# Designing a minibinder against a DUF3108 domain-containing protein

The target is a DUF3108 domain-containing protein from a Gemmatimonadales bacterium.

Target sequence: MRPIVYSALVLLGFAPPLEAQNECLEHVRYPAVGRWAEYDAVYKNKDRYAVRYAIIGSETREGTDMKWIELRMTAKDPRKNMIYQMLVPGTGPSELGKVEEIIFKPGNSEPVTMNGMMVKMIQGQIEKSSVFKELCKGVTLVGEERVTVPAGSFKALHFQNAKEGSDSWISTDIPFALVKSSGKDYQVGLSSQGDGAESSITEDVRGTGGSE

Starting binder, the first reference: MFPLIPLLLYMIALYVVIMSNSNEEKVKEFEEVADEPLDKVLDSAGGNEDIIKEAEELKEQLEEIKKKRSQ

Folding the sequences together gives this model.
Amino acid sequence: MRPIVYSALVLLGFAPPLEAQNECLEHVRYPAVGRWAEYDAVYKNKDRYAVRYAIIGSETREGTDMKWIELRMTAKDPRKNMIYQMLVPGTGPSELGKVEEIIFKPGNSEPVTMNGMMVKMIQGQIEKSSVFKELCKGVTLVGEERVTVPAGSFKALHFQNAKEGSDSWISTDIPFALVKSSGKDYQVGLSSQGDGAESSITEDVRGTGGSE
Amino acid sequence: MFPLIPLLLYMIALYVVIMSNSNEEKVKEFEEVADEPLDKVLDSAGGNEDIIKEAEELKEQLEEIKKKRSQ
């Protein structure tokens, strides 16, 4: 007489969407300072970028450990370049809305160090956006598989998002976790990774007020 | 959506800089490059209505700013 026990086990086993989303989020964590990952990215009109994610530094603010994250997209045409640096707390992208400083360099333009009001506006946009707050929303876990990209061969968890028509391969062995992703009109693969990342913005942008 | 996050963050940053900057020449420079990243996001979003909504809202905000500057 054990029909109730079997029913309870079956019910407990059918919460895969939240479980897959949580597992995806747990694998997407910030690496140590100096780690970087670079990707070959191709979009629909055959636009190619070298995309780099990096931890370029750290600070402690009022007892909170903070990391400087750099997002860099480099194109053949330098007017299409994009560099974005954020000082963020926590261990992963779920706390991106708590960004405290932002430096932004579009194309060939002079970098912009955002003031407090500009940072608050960006925080508000991120905090209200389901895209940023729910990064792995709607994924399902296909399984673990070996993936070959220009950077090598890696064991990775394969996630799918049926609404996007996208696939992502995630490994804790890679800084920022992403090995490969593809979807409607884009493909992205890890091309290299390393240590010793430094800011790609060489201008003095910290707004120290000439304290040196 | 991983590959679309940098483009969306970049567009949010452009929006804030354009809204906050009084330098007309620099603002025009930023406005000239703004449409391409949004178009890539929209082309690549598939059926993800959250990504499409975010990109279309940013596009509308940028168009409104451009409209006000031409007055």

All structures and binding outcomes here are computed, and none has been checked by experiment.

## Variant 1

Are p.Ser44Asp and p.Glu54Lys together positive, negative or null for predicted affinity?

Strongly negative, most likely. In the reference, binder Ser44 (helix 2) rests against target Tyr186, and Glu54 (helix 3) hydrogen-bonds to target Ser129. The variant has no reliable placement, so neither charge change can be singled out.

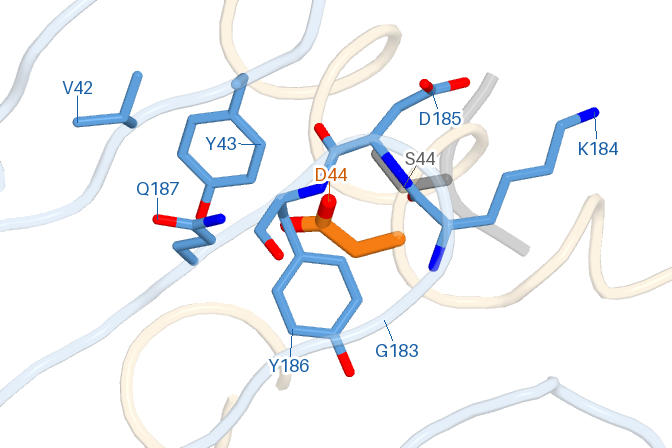
The p.Ser44Asp edit overlaid on the earlier pose near target Lys184, Asp185 and Tyr186, with the old side chain gray, the new one orange and target residues blue. Dashes in these pictures mark polar contacts in a single prediction; only those that persist from model to model count as bonds in the text.

## Variant 2

Can a variant with p.Val16Tyr and p.Asp43Glu out-bind the reference?

No, it is predicted to fall short. Binder Val16 (helix 1) fits against target Met118, Met121 and Ile122, while Asp43 (helix 2) touches target Lys44. Tyrosine may crowd that nonpolar patch, but the variant's pose is uncertain and the edits are not separated.

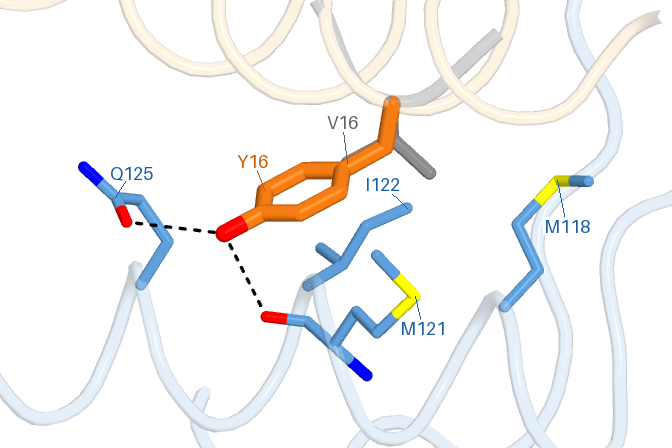
The p.Val16Tyr edit with target Met118, Met121, Ile122 and Gln125.

## Variant 3

Would p.Leu9Tyr make a stronger or a weaker candidate?

Weaker, the prediction suggests. Binder Leu9 (helix 1) nestles among target Tyr84, Leu96, Ile126 and Phe132. Tyrosine meets target Met73 instead, and the binder shifts. The hydrophobic pocket probably suits leucine better than a larger ring with a polar tip.

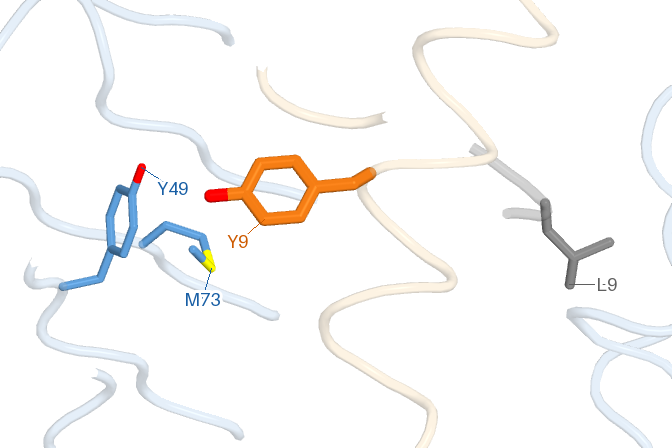
The p.Leu9Tyr edit near target Tyr49 and Met73, with the old binder overlaid on the new pose.

## Variant 4

Should a variant with p.Phe30Tyr and p.Asp43Tyr bind worse than the reference?

No, it is expected to bind better, and becomes the reference. In helix 2, binder residue 30 stays against target Pro106 but leaves Ser109. Residue 43 still touches target Lys44, whose long side chain may pack well against a ring. Either edit could be responsible.

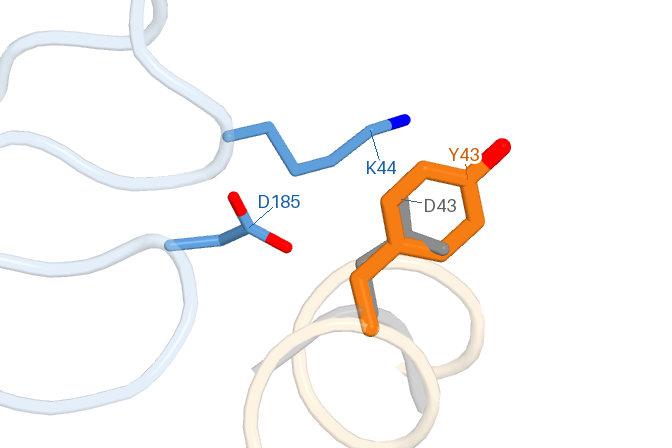
The p.Asp43Tyr edit with target Lys44 and Asp185.

## Variant 5

Would p.Glu36Tyr with p.Ala45Ser be a step backward?

Yes, predicted binding worsens greatly. Binder Glu36 (helix 2) forms a salt bridge with target Lys80, despite the like charge of target Asp47 nearby. Tyrosine hydrogen-bonds to Asp47 and target Tyr49 but gives up the bridge, a plausible cost. Binder residue 45 also loses its faint touch on target Glu164.

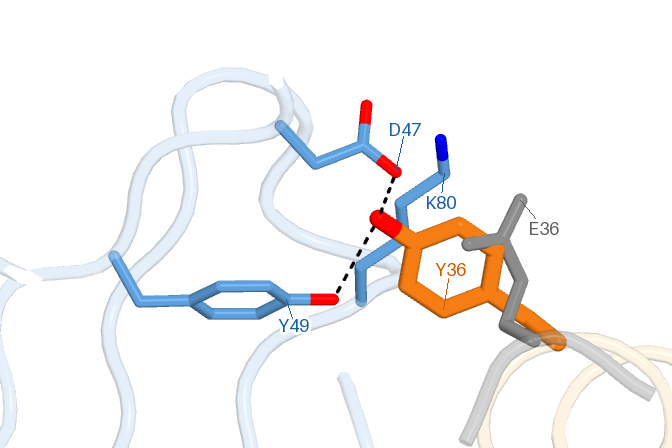
The p.Glu36Tyr edit with target Asp47, Tyr49 and Lys80.

## Variant 6

How does p.Glu32Ile rate for predicted affinity: positive, negative or null?

Very negative, in all likelihood. Neither side chain at this helix 2 position keeps contact with the target. Yet the binder shifts, and its Phe2 leaves target Cys24 and Val28. Local contacts do not explain why.

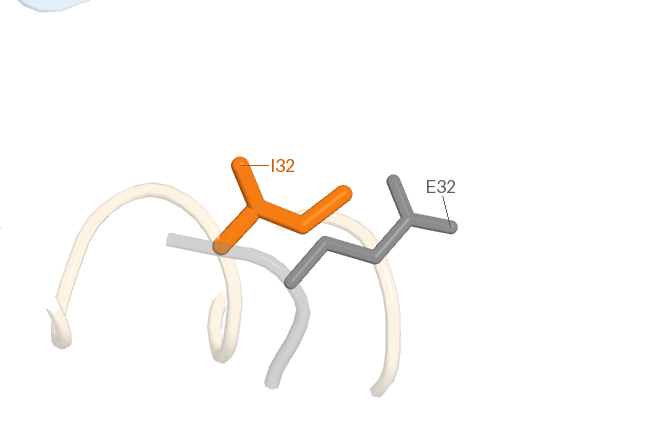
The p.Glu32Ile edit, with no target residue close enough to draw.

## Variant 7

Can the p.Met19Glu variant out-bind the reference?

No, it roughly ties in the prediction, and the reference stands. Binder residue 19 (helix 1) leans on target Met121 before and after. Tolerance of a charge suggests a partly exposed position at the rim.

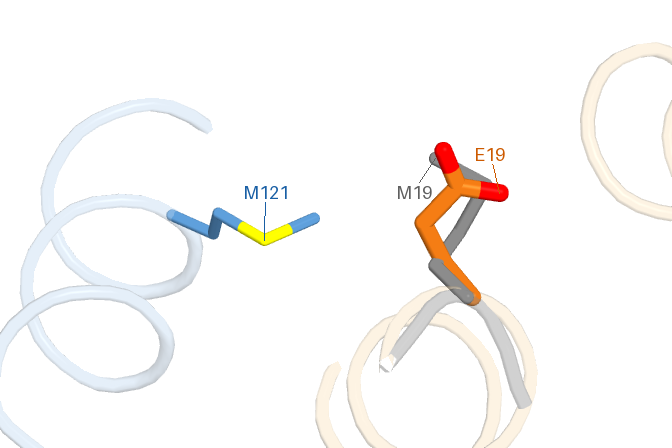
The p.Met19Glu edit with target Met121.

## Variant 8

Would p.Met1Ile with p.Phe2Trp give a stronger or a weaker candidate?

Weaker, as modelled. Binder residue 1 keeps target Val131, Leu135 and a backbone hydrogen bond to Glu164. Binder Phe2, which starts helix 1, fills a pocket including target Cys24, Val28, Leu135, Cys136, Ile170 and Leu178. Tryptophan gains a backbone hydrogen bond to target Tyr53 but loses the cysteines and Ser168. Its larger ring may fit less well, though the isoleucine could contribute.

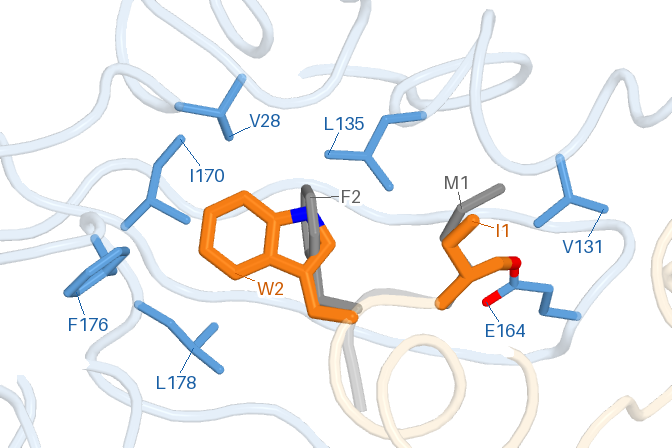
The p.Phe2Trp and p.Met1Ile edits with target Val28, Val131, Leu135, Glu164, Ile170 and Leu178.

## Variant 9

Should p.Phe2Asp with p.Leu14Lys bind worse than the reference?

Yes, it is predicted to be far worse. In helix 1, binder Phe2 occupies its hydrophobic pocket and Leu14 lies against target Phe104. With both charged, no dependable pose emerges. The cost of burying charge at either site is a likely reason.

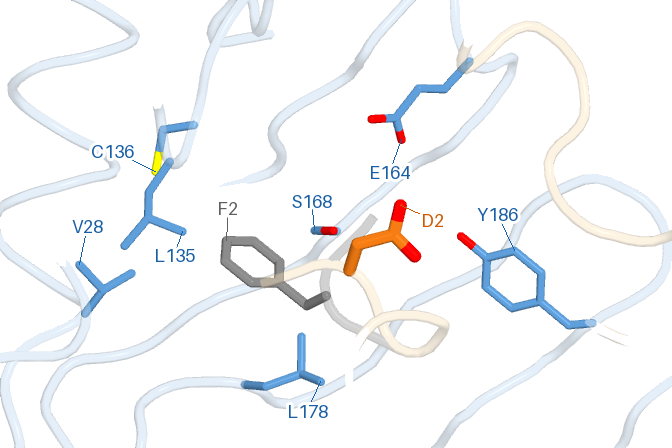
The p.Phe2Asp edit with target Val28, Leu135, Cys136 and Leu178.

## Variant 10

Would p.Tyr15Ile with p.Glu29Gln set this binder back?

No, it is a predicted step forward, and the new reference. Binder Tyr15 (helix 1) only grazes target Met121 and Gln125, while Glu29 (helix 2) hydrogen-bonds to target Ser109. Neither replacement holds a steady contact. Elsewhere, binder Leu9 gains target Ile126, Lys26 pairs with target Glu110, and Glu54 hydrogen-bonds to target Gln125. The benefit may be indirect, and cannot be assigned to one edit.

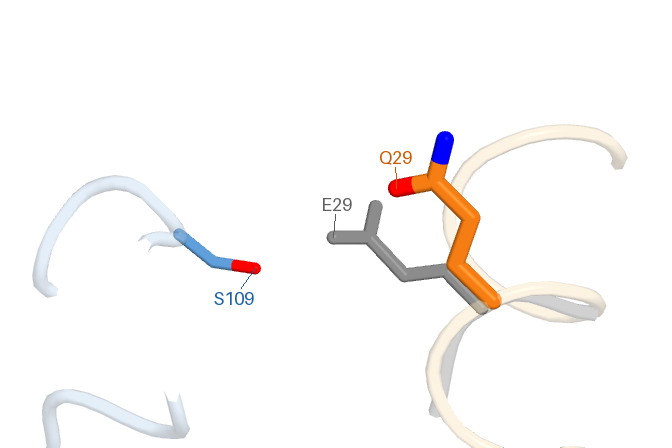
The p.Glu29Gln edit with target Ser109.

## Variant 11

Is the pair p.Ser44His and p.Leu58Asn positive, negative or null for predicted affinity?

Most likely a large negative. Binder Ser44 touches target Tyr186 and hydrogen-bonds to the Lys184 backbone, and binder Leu58 (helix 3) rests on target Gln125. The variant cannot be placed with confidence. As with aspartate, a larger residue 44 may lack room, but both replacements come with another edit.

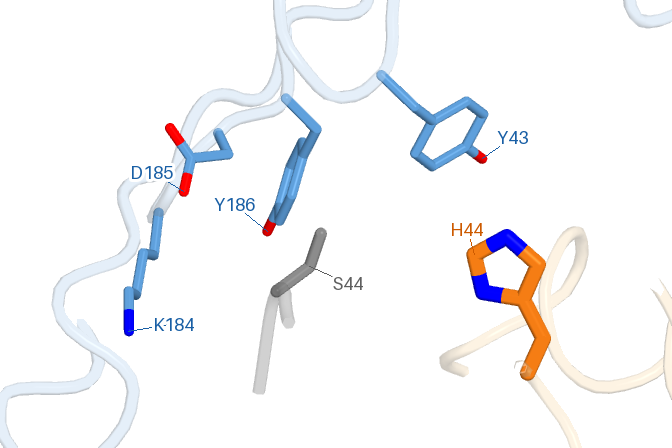
The p.Ser44His edit overlaid on the earlier pose near target Tyr43, Lys184, Asp185 and Tyr186.

## Variant 12

Can p.Glu32Ile, applied to the current reference, out-bind it?

No, it falls far short in the prediction. Binder residue 32 again has no lasting target contact, yet the pose moves and binder Pro3 loses target Tyr43 and Ser181. Glutamate may support the binder's own helix better than β-branched isoleucine, though the contacts cannot show this.

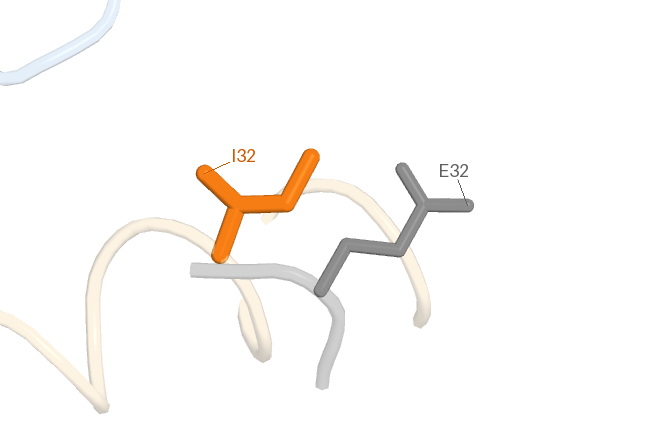
The p.Glu32Ile edit, with no target residue within drawing range.

## Variant 13

Is the p.Leu8Ile variant a stronger or a weaker candidate?

Weaker, by prediction. Binder Leu8 (helix 1) touches target Phe132, and isoleucine adds Val131. However, binder Phe2 loses target Cys136, and Glu54 loses its hydrogen bond to target Gln125. Branching near the backbone may subtly change how the helix sits.

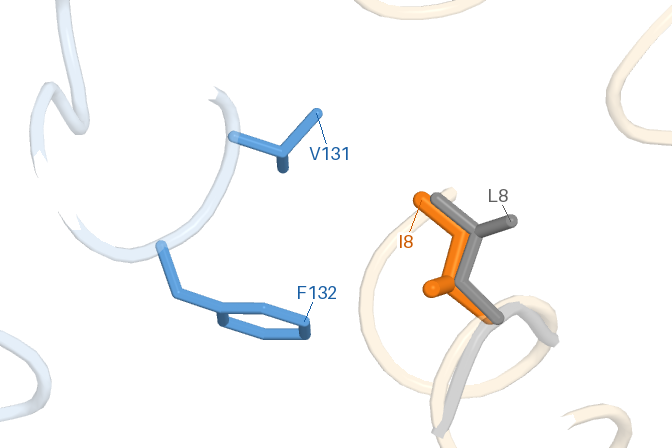
The p.Leu8Ile edit with target Val131 and Phe132.

## Variant 14

Should the p.Met1Glu variant bind worse than the reference?

Yes, it is expected to bind much worse. At the binder's N-terminus, Met1 makes a backbone hydrogen bond to target Glu164. Glutamate loses it and merely brushes target Glu164, Ser166 and Tyr186. Repulsion between the glutamates is a plausible cause.

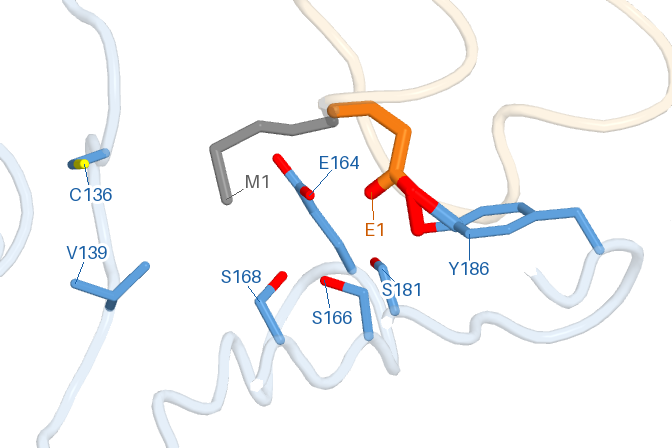
The p.Met1Glu edit with target Glu164, Ser166, Ser168 and Tyr186.

## Variant 15

Would p.Glu36Phe be a step backward?

Yes, modelled binding worsens sharply. Binder residue 36 trades its salt bridge with target Lys80 for packing against target Tyr49, Met73 and Met82. The pose shifts, and binder Pro3 loses target Tyr43, Ser181 and Val188. Both aromatic replacements at 36 sacrifice the bridge, suggesting that it helps position the binder.

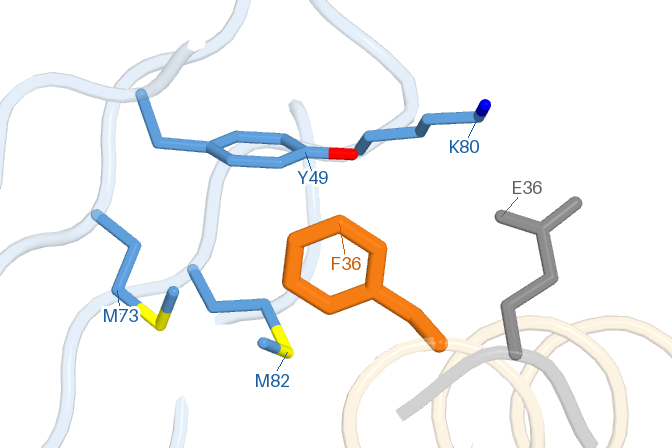
The p.Glu36Phe edit with target Tyr49, Met73, Lys80 and Met82.

## Variant 16

Does p.Lys40Leu rate as positive, negative or null for predicted affinity?

Positive, most likely, and it becomes the reference. Binder Lys40 (helix 2) lies against target Tyr43 and Tyr49 and forms a salt bridge with Asp47. Leucine gives up the bridge, keeps both tyrosines and adds target Lys46 and Met73. Nonpolar packing appears to outweigh the charge pair here.

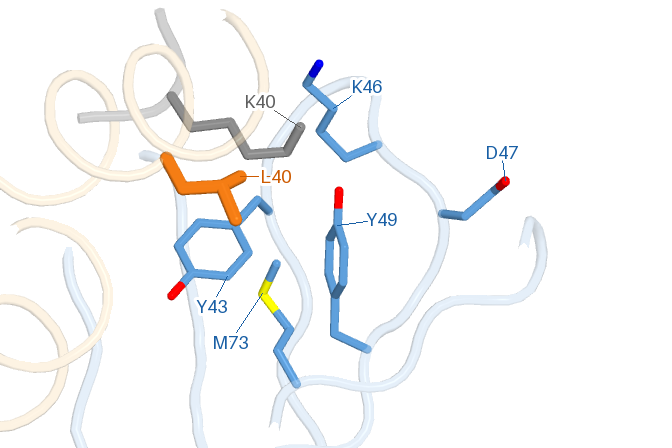
The p.Lys40Leu edit with target Tyr43, Lys46, Asp47, Tyr49 and Met73.

## What this target wants from a binder

The best design is variant 16, carrying p.Tyr15Ile, p.Glu29Gln, p.Phe30Tyr, p.Lys40Leu and p.Asp43Tyr. It is predicted to bind far better than the start, through a confidently modelled interface.

Final binder: MFPLIPLLLYMIALIVVIMSNSNEEKVKQYEEVADEPLDLVLYSAGGNEDIIKEAEELKEQLEEIKKKRSQ

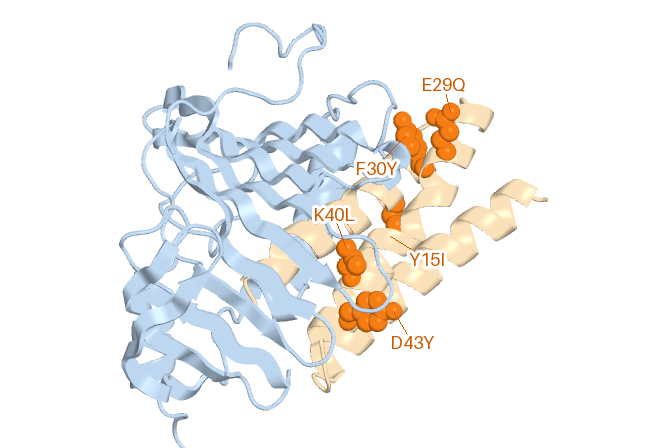
The final complex, with the target pale blue, the binder pale orange and side chains that differ from the start as orange spheres.

The predictions favor a hydrophobic helix 1 with closely fitting side chains: Phe2 against target Val28, Ile170 and Leu178, Leu8 and Leu9 against target Phe132, Leu14 against target Phe104, and Val16 against target Met118 and Ile122. Binder Tyr10, never varied, adds hydrogen bonds to the target backbone at Leu71 to Met73.

In helix 2, they favor acidic Glu36 opposite target Lys80 and nonpolar Leu40 beside target Tyr43 and Tyr49. Binder Tyr30 and Tyr43 help as a pair, as do Ile15 and Gln29, and a small Ser44 looks prudent.

They disfavor an acid at binder position 1, tyrosine at 9, aromatics at 36, and isoleucine at 8 or 32. Paired edits also caution against charge at 2 and 14 and extra bulk at 2 and 16, while position 19 tolerates glutamate.